Scientist: This site on A-type ATP synthase subunit E, from the TACK group, is mostly helical, with nonpolar side chains lying among charged ones. How does a small binder cover the greasy parts without stranding the charges?

The target sequence is: MDKLGDVEKLVKTIIEGAQQEAEKVISKAREKADELVRKAVAEARRKAEAEAEAIVKTAKDEALRRRRSDVAKARMDSMRMVLDVKEKLIESVAEEAKKKMLEMAGSEEYKASLKAMIEEAIRVLGGGVIELVLNERDVKLGIDLHSIAKKLSNELGRKVELKLSSEPGRFLGGVVARSLEAGIEVDYTVEGILERKWKELRVKVAKQLFGE

The starting minibinder is: MIKFVIYIIIYKELRDKFLEALESLANSKSGEGFLFRIMLEVLKKYFKEIDKILEKILKEIEKKEE

Folding the sequences together gives this model.
Amino acid sequence: MDKLGDVEKLVKTIIEGAQQEAEKVISKAREKADELVRKAVAEARRKAEAEAEAIVKTAKDEALRRRRSDVAKARMDSMRMVLDVKEKLIESVAEEAKKKMLEMAGSEEYKASLKAMIEEAIRVLGGGVIELVLNERDVKLGIDLHSIAKKLSNELGRKVELKLSSEPGRFLGGVVARSLEAGIEVDYTVEGILERKWKELRVKVAKQLFGE
Amino acid sequence: MIKFVIYIIIYKELRDKFLEALESLANSKSGEGFLFRIMLEVLKKYFKEIDKILEKILKEIEKKEE
């Protein structure tokens, strides 16, 4: 009787131990499975968030590129329109300035300006024997060429000899000066000055607009 | 609308730079200064008229956008 009860108790103890060990294995397998699921969900969430961020970033970058392209095109179109208006304005300003210069051609201010242009032409040529061409109107202004020649001879440290051309020039005003020794000519006519200075201004303005 | 606003901004920059350069030439002691003073007077008159026209057009555009 007591030996049988002891055997049943031992068998029950062995079975309960096996059940506890099985429960441990199942519990650890569930715990590991739960961790794998949690890691997989976290990975999927990270991946989905990264993909969503990439989609938003791409759309934002494309929208910014498109806006930059649109603004750049509008700026180029507007600059071309401004340059077209500028060309017409230059022509109108030049024509009106020529008319106003002709109205002032008899003035003391013009006479002083013409004298200064002659002097500058002599400086550029460096002295020597210089032929001056004036238009028919300006020959009659009585510019004192001897006084100019003396002044510039002292200034340059070299003799200046001025000869007035026998054939008057066909320009609105100013002077053409020729160094007979060097065969060099300078054009200080109204027309020449306007054309050169407008070209210079166009280049300077273009550099400022294009940043060069 | 954007083109017109950009056009005005570029025009004003161009106007100011052109006047500055021409004023420098007009104030020079060279014999050319006389000619550039005449050109400056004419150019200022033209810019003044252009500025008035642009302001009127801009006001009309703003009224239509309301």

Colleague: It lays two helices against the site, and each round tries replacements on the parent, the top-ranked design at that point. Structures and effects on binding alike are predictions from modelled interfaces, not measurements. Residues numbered up to 66 are the binder's, and all higher numbers are the target's.

Scientist: What happens with L25W+V42I?

Colleague: The pair ranks better and becomes the parent. Leu25, in the first helix, has no steady partner, whereas Trp25 reaches the target's Lys197 and Glu200, whose carbon stems can support a broad ring. In the second helix, Ile42 keeps valine's contacts with Val93 and Glu96 and adds Ala97. Both cover more surface, so neither gets sole credit.

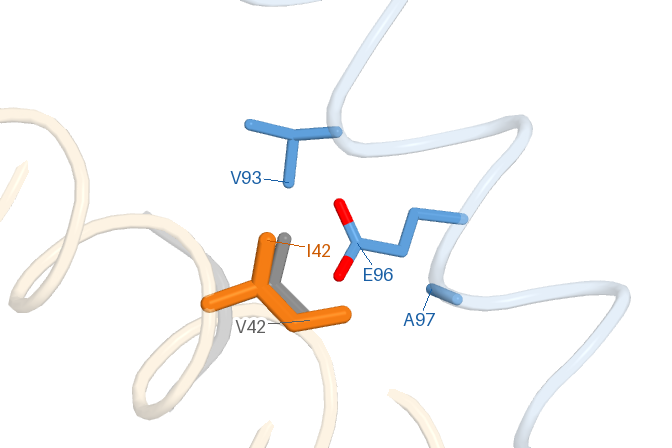
V42I is shown beside Val93, Glu96 and Ala97, with the old side chain gray, the new one orange and target residues blue. In every panel, a dashed line is a polar contact in that particular model; some don't hold up in repeat predictions, and the text doesn't count them.

Scientist: How about F47R, further along the second helix?

Colleague: It ranks worse, and the parent stays. Phe47 rests against the target's Leu89, while the arginine variant cannot be placed reliably. A leucine offers a charge nothing to pair with, which may explain the loss.

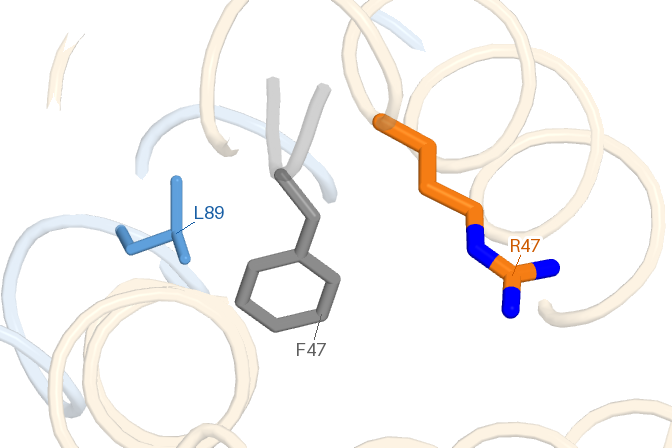
F47R is shown near the target's Leu89, with the variant laid onto the earlier design's pose.

Scientist: And I38N?

Colleague: That is predicted to diminish binding, so Ile38 stays. Isoleucine touches the target's Ala97 and Lys100, but asparagine keeps only Lys100, and Trp25 also loses Glu200. A polar amide is probably a poor cover for alanine's methyl group.

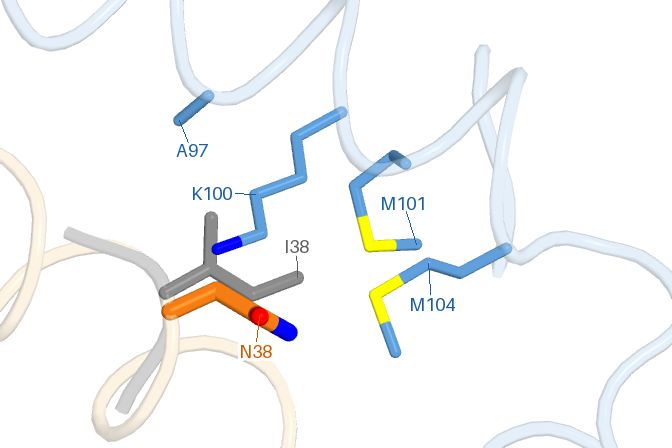
I38N is shown among the target's Ala97, Lys100, Met101 and Met104.

Scientist: What does W25F+G31E do?

Colleague: It ranks far worse and is dropped. In the parent, Trp25 lies on Lys197 and Glu200, and the backbone of Gly31 hydrogen-bonds to the target's Ser113. The variant's position is too uncertain to assign new contacts. Glutamate may crowd a close backbone approach, or the smaller ring may cover too little; this round cannot separate them.

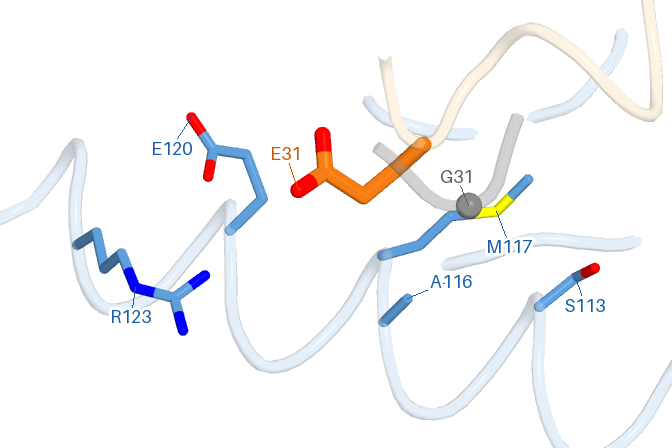
G31E is shown near the target's Ser113, Ala116, Met117, Glu120 and Arg123.

Scientist: Where does Y46K land?

Colleague: It ranks better and is carried forward. Tyr46, in the second helix, touches the target's Leu89 and Val93 and hydrogen-bonds to Glu96. Lysine keeps those nonpolar contacts, forms a salt bridge with Glu96 and adds a hydrogen bond to Ser92, though Lys17 loses Gln208. Its carbon chain and charged tip seem well matched to a greasy patch with an acidic rim.

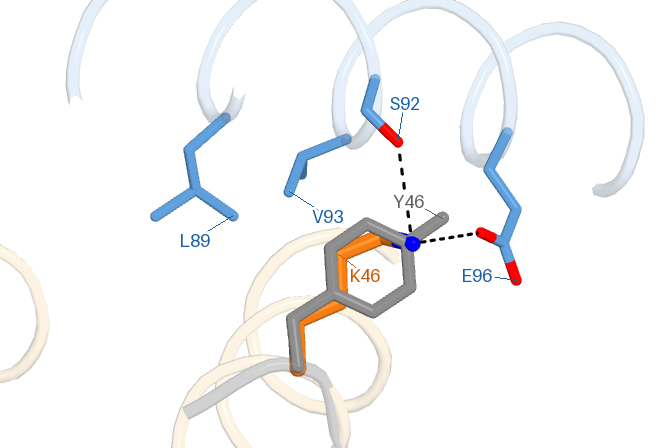
Y46K is shown with the target's Leu89, Ser92, Val93 and Glu96.

Scientist: What about F34W?

Colleague: The ranking is about the same, so Phe34 remains. Either ring, early in the second helix, meets the target's Glu109, Tyr110 and Ser113, but tryptophan trades Met104 for Met101 and Met117. Lys17 regains Gln208, while Gly31 loses its hydrogen bond and Ile38 loses Met101. The gains and losses plausibly cancel.

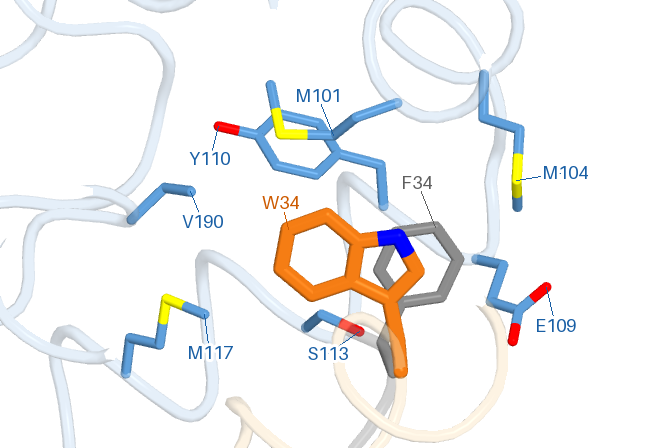
F34W is shown among the target's Met101, Met104, Glu109, Tyr110, Ser113 and Met117.

Scientist: How does I10D fare in the first helix?

Colleague: It is predicted to diminish binding and is left behind. Ile10 sits against the target's Ser78, Met79 and Val82, whereas aspartate makes only a hydrogen bond to Ser78. Lys3 also loses its backbone bond to that serine, and Tyr7 loses Val82. The new bond apparently cannot repay the lost nonpolar contact.

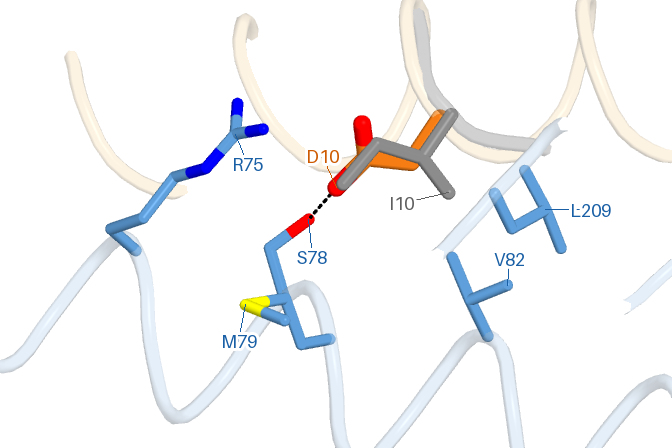
I10D is shown near the target's Ser78, Met79 and Val82.

Scientist: And Y7F+A21I, both in that helix?

Colleague: Together they are predicted to boost binding, giving a new parent. Phe7 keeps tyrosine's contacts with the target's Met81 and Val82 and adds Val85. Ala21 only grazes Leu201, while Ile21 rests on it and on Lys204. Trp25 gains Leu201 too, and Lys17 recovers Gln208. Shedding a hydroxyl and filling a gap both suit nonpolar surroundings, but either could be responsible.

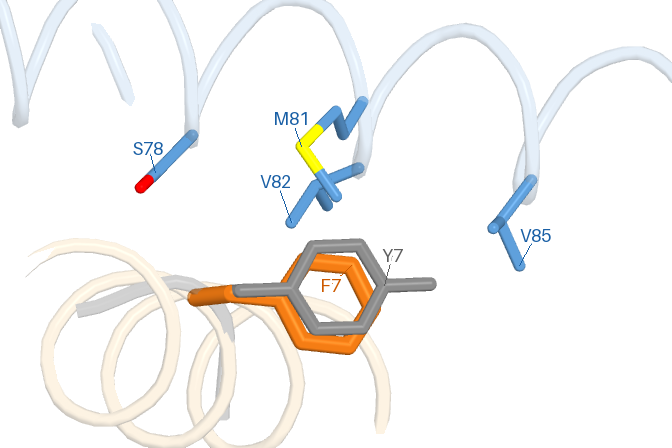
Y7F is shown with the target's Ser78, Met81, Val82 and Val85.

Scientist: What comes of I10N?

Colleague: It ranks worse, so Ile10 is kept. Like aspartate, asparagine exchanges the packing against Ser78, Met79 and Val82 for a hydrogen bond to Ser78. Lys3 again loses its backbone bond, and Ile6 loses the target's Ala74. Since a neutral amide also falls short, the likely problem is polarity and lost packing, beyond charge alone.

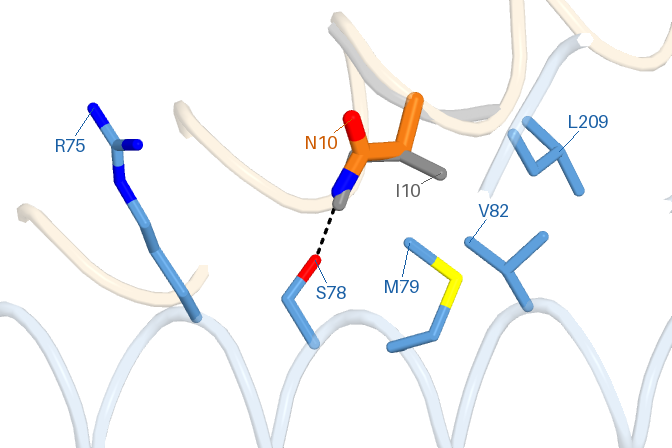
I10N is shown near the target's Ser78, Met79 and Val82.

Scientist: What is the result of K3F+W25L?

Colleague: It ranks far worse, and neither replacement is kept. Lys3, near the start of the first helix, touches the target's Asp77 and bonds to Ser78 through its backbone; phenylalanine meets only Ala74. Leu25 merely brushes Lys197, where tryptophan spans Lys197, Glu200 and Leu201. Phe7 also loses Val85, and Ile38 loses Met101. Both large drops so far involve removing Trp25, which suggests it matters, though each includes another change.

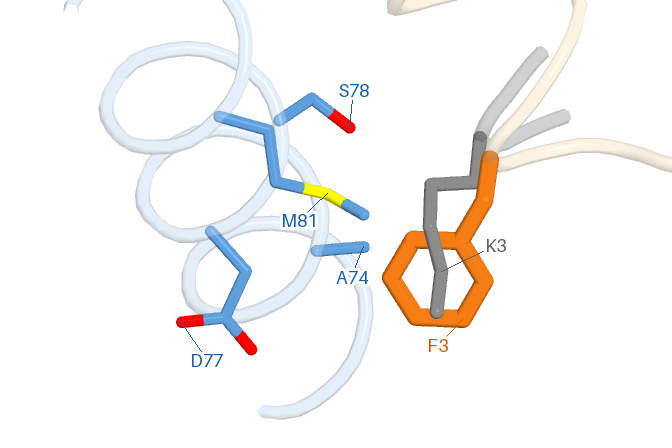
K3F is shown near the target's Ala74, Asp77, Ser78 and Met81.

Scientist: How about I6F?

Colleague: This one ranks better and joins the parent. Ile6 touches the target's Ala74, Arg75 and Ser78; phenylalanine gives up Ser78 and reaches Val71. Ile2 gains Val71 as well, Phe18 gains Trp198 and Lys46 settles against Ser92, while Leu35 loses Val190. The ring probably helps by extending nonpolar coverage at this end of the site.

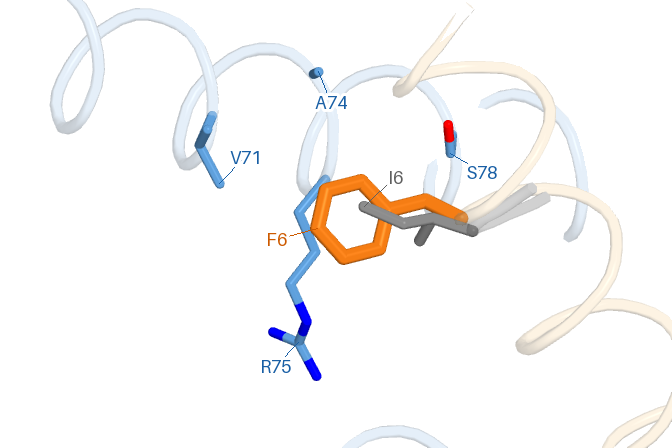
I6F is shown beside the target's Val71, Ala74, Arg75 and Ser78.

Scientist: And M39A, in the second helix?

Colleague: It is predicted to boost binding and is carried forward. Met39 contacts the target's Val93, Leu194 and Trp198, while alanine only skims Val93 and Ala97, so its own contacts don't explain the gain. However, Leu22 and Trp25 now reach Trp198, and Lys3 gains Ala74. Removing methionine's bulk may let the first helix close around the target's tryptophan.

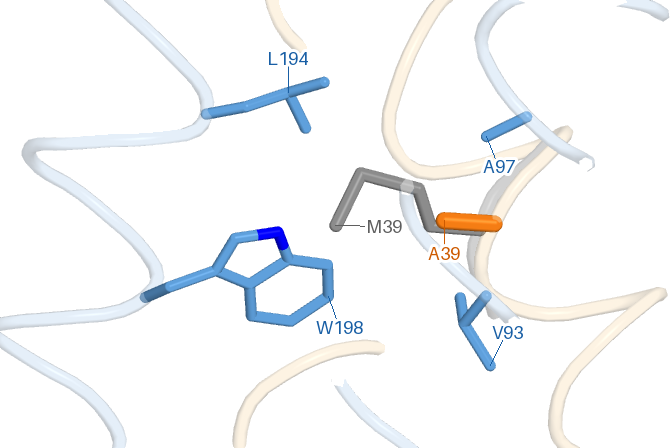
M39A is shown among the target's Val93, Ala97, Leu194 and Trp198.

Scientist: What does I10V+K17F give?

Colleague: It ranks worse and leaves the parent unchanged. Val10 keeps the target's Met79, Val82 and Leu209 but loses Ser78. Phe17 adds Lys204 and Val205 to lysine's contact with Gln208, and Glu13 gains a hydrogen bond to Gln208. Meanwhile Ile2 loses Val71 and Phe18 loses Trp198. Local gains may be outweighed by a poorer fit elsewhere, but neither replacement can be singled out.

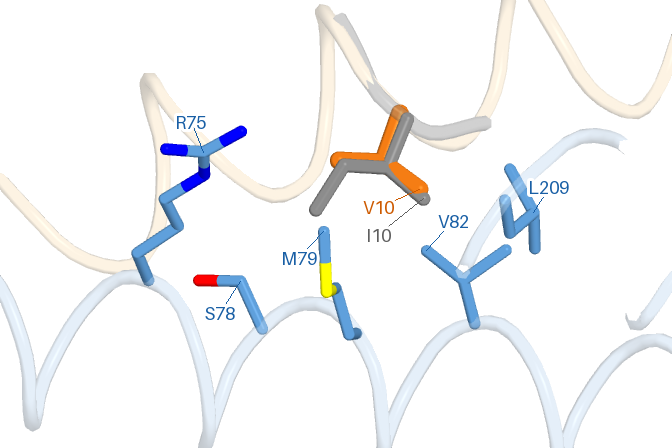
I10V is shown near the target's Ser78, Met79, Val82 and Leu209.

Scientist: What about E32F, near the start of the second helix?

Colleague: Predicted binding is essentially unchanged, and Glu32 stays. Glutamate touches the target's Ile193 and forms a salt bridge with Lys197, while phenylalanine lies against both. The added nonpolar contact seems to be a fair trade for the charge pair.

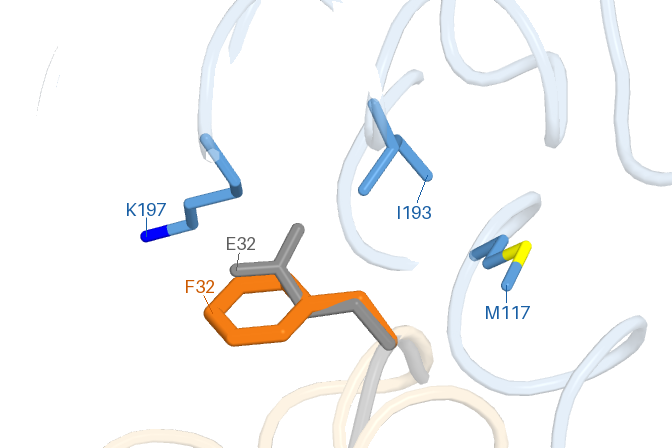
E32F is shown with the target's Met117, Ile193 and Lys197.

Scientist: And S30V, in the loop?

Colleague: It ranks about level with the parent and is not adopted. Ser30 has only a glancing contact with the target's Ala116, and valine leans on Glu120. A small nonpolar group beside an acidic side chain probably has little to gain.

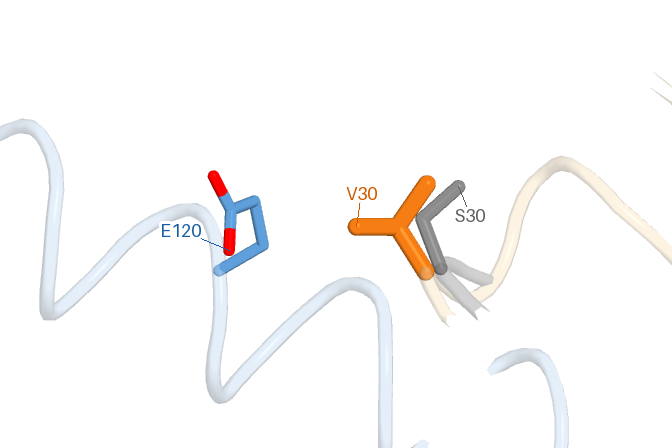
S30V is shown beside the target's Glu120.

Scientist: How does K3L+F34L compare?

Colleague: It makes little difference to the ranking, so the parent stands. Leu3 keeps the target's Ala74 and Asp77 and the backbone bond to Ser78, and adds packing with Ser78 and Met81. Phe7 gains a backbone bond to Ser78 too. Leu34 keeps Met104, Glu109 and Ser113 but swaps Tyr110 for Met101. Both positions may tolerate leucine, or opposing effects may cancel.

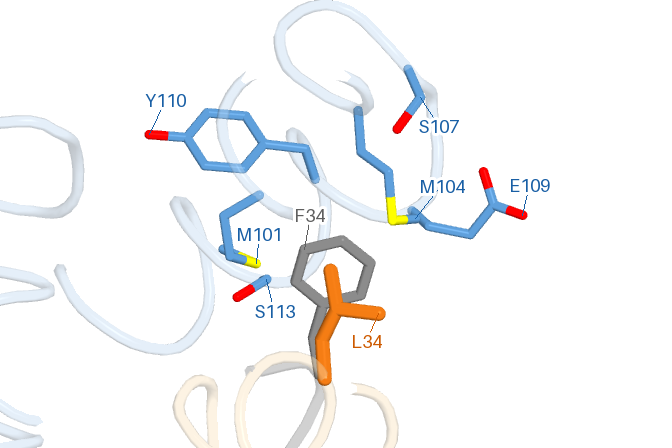
F34L is shown among the target's Met101, Met104, Glu109, Tyr110 and Ser113.

Scientist: What happens with F7N?

Colleague: It ranks far worse, and Phe7 is retained. The ring covers the target's Met81, Val82 and Val85, whereas asparagine touches and hydrogen-bonds only to Ser78. Elsewhere, Phe18 moves from Trp198 to Leu89, and Leu43 gains Leu89 as Ile50 loses it. Uncovering that greasy patch appears to disturb how both helices sit.

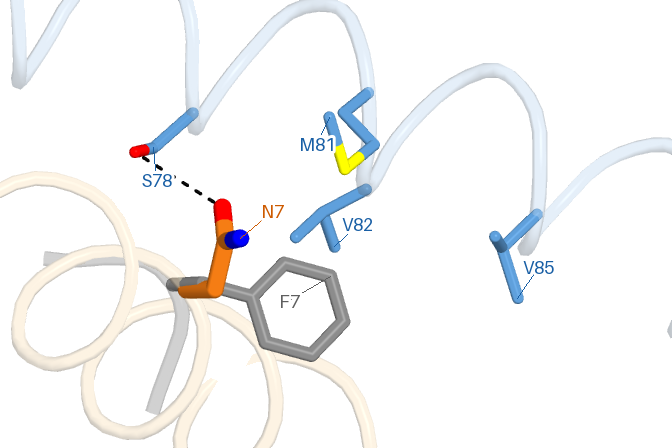
F7N is shown with the target's Ser78, Met81, Val82 and Val85.

Scientist: Which design comes out on top?

Colleague: The one carrying I6F+Y7F+A21I+L25W+M39A+V42I+Y46K. It ranks far better than the start, and its interface is predicted with confidence.

Its sequence is: MIKFVFFIIIYKELRDKFLEILESWANSKSGEGFLFRIALEILKKKFKEIDKILEKILKEIEKKEE

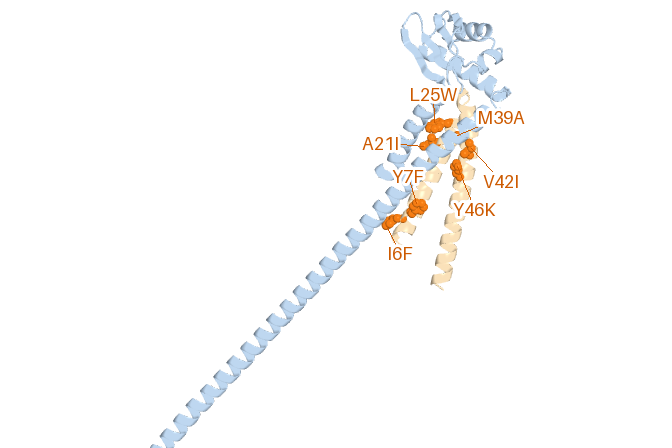
The whole final complex is shown with the target pale blue, the binder pale orange and side chains that differ from the start as orange spheres.

Scientist: So what does this target want from a binder?

Colleague: The predictions favor a well-fitted nonpolar face. In the first helix, that means Phe6, Phe7 and Ile10 along the target's Val71 to Val85. Leu14, Phe18, Ile21, Leu22 and Trp25 continue the face across the target's Lys197 to Val205, though the two leucines and Phe18 are never varied.

In the second helix, they favor nonpolar side chains at 38, 42 and 47, a small one at 39 that seems to leave room around the target's Trp198, and lysine at 46, where Glu96 can answer its charge. Positions 30, 32 and 34 accept the alternatives tried without clear benefit.

They disfavor polar groups at 7, 10 and 38, even where a hydrogen bond forms, and arginine at 47. With less certainty, because those replacements come in pairs, they also disfavor shrinking Trp25 or putting glutamate in place of Gly31, whose backbone meets the target's Ser113.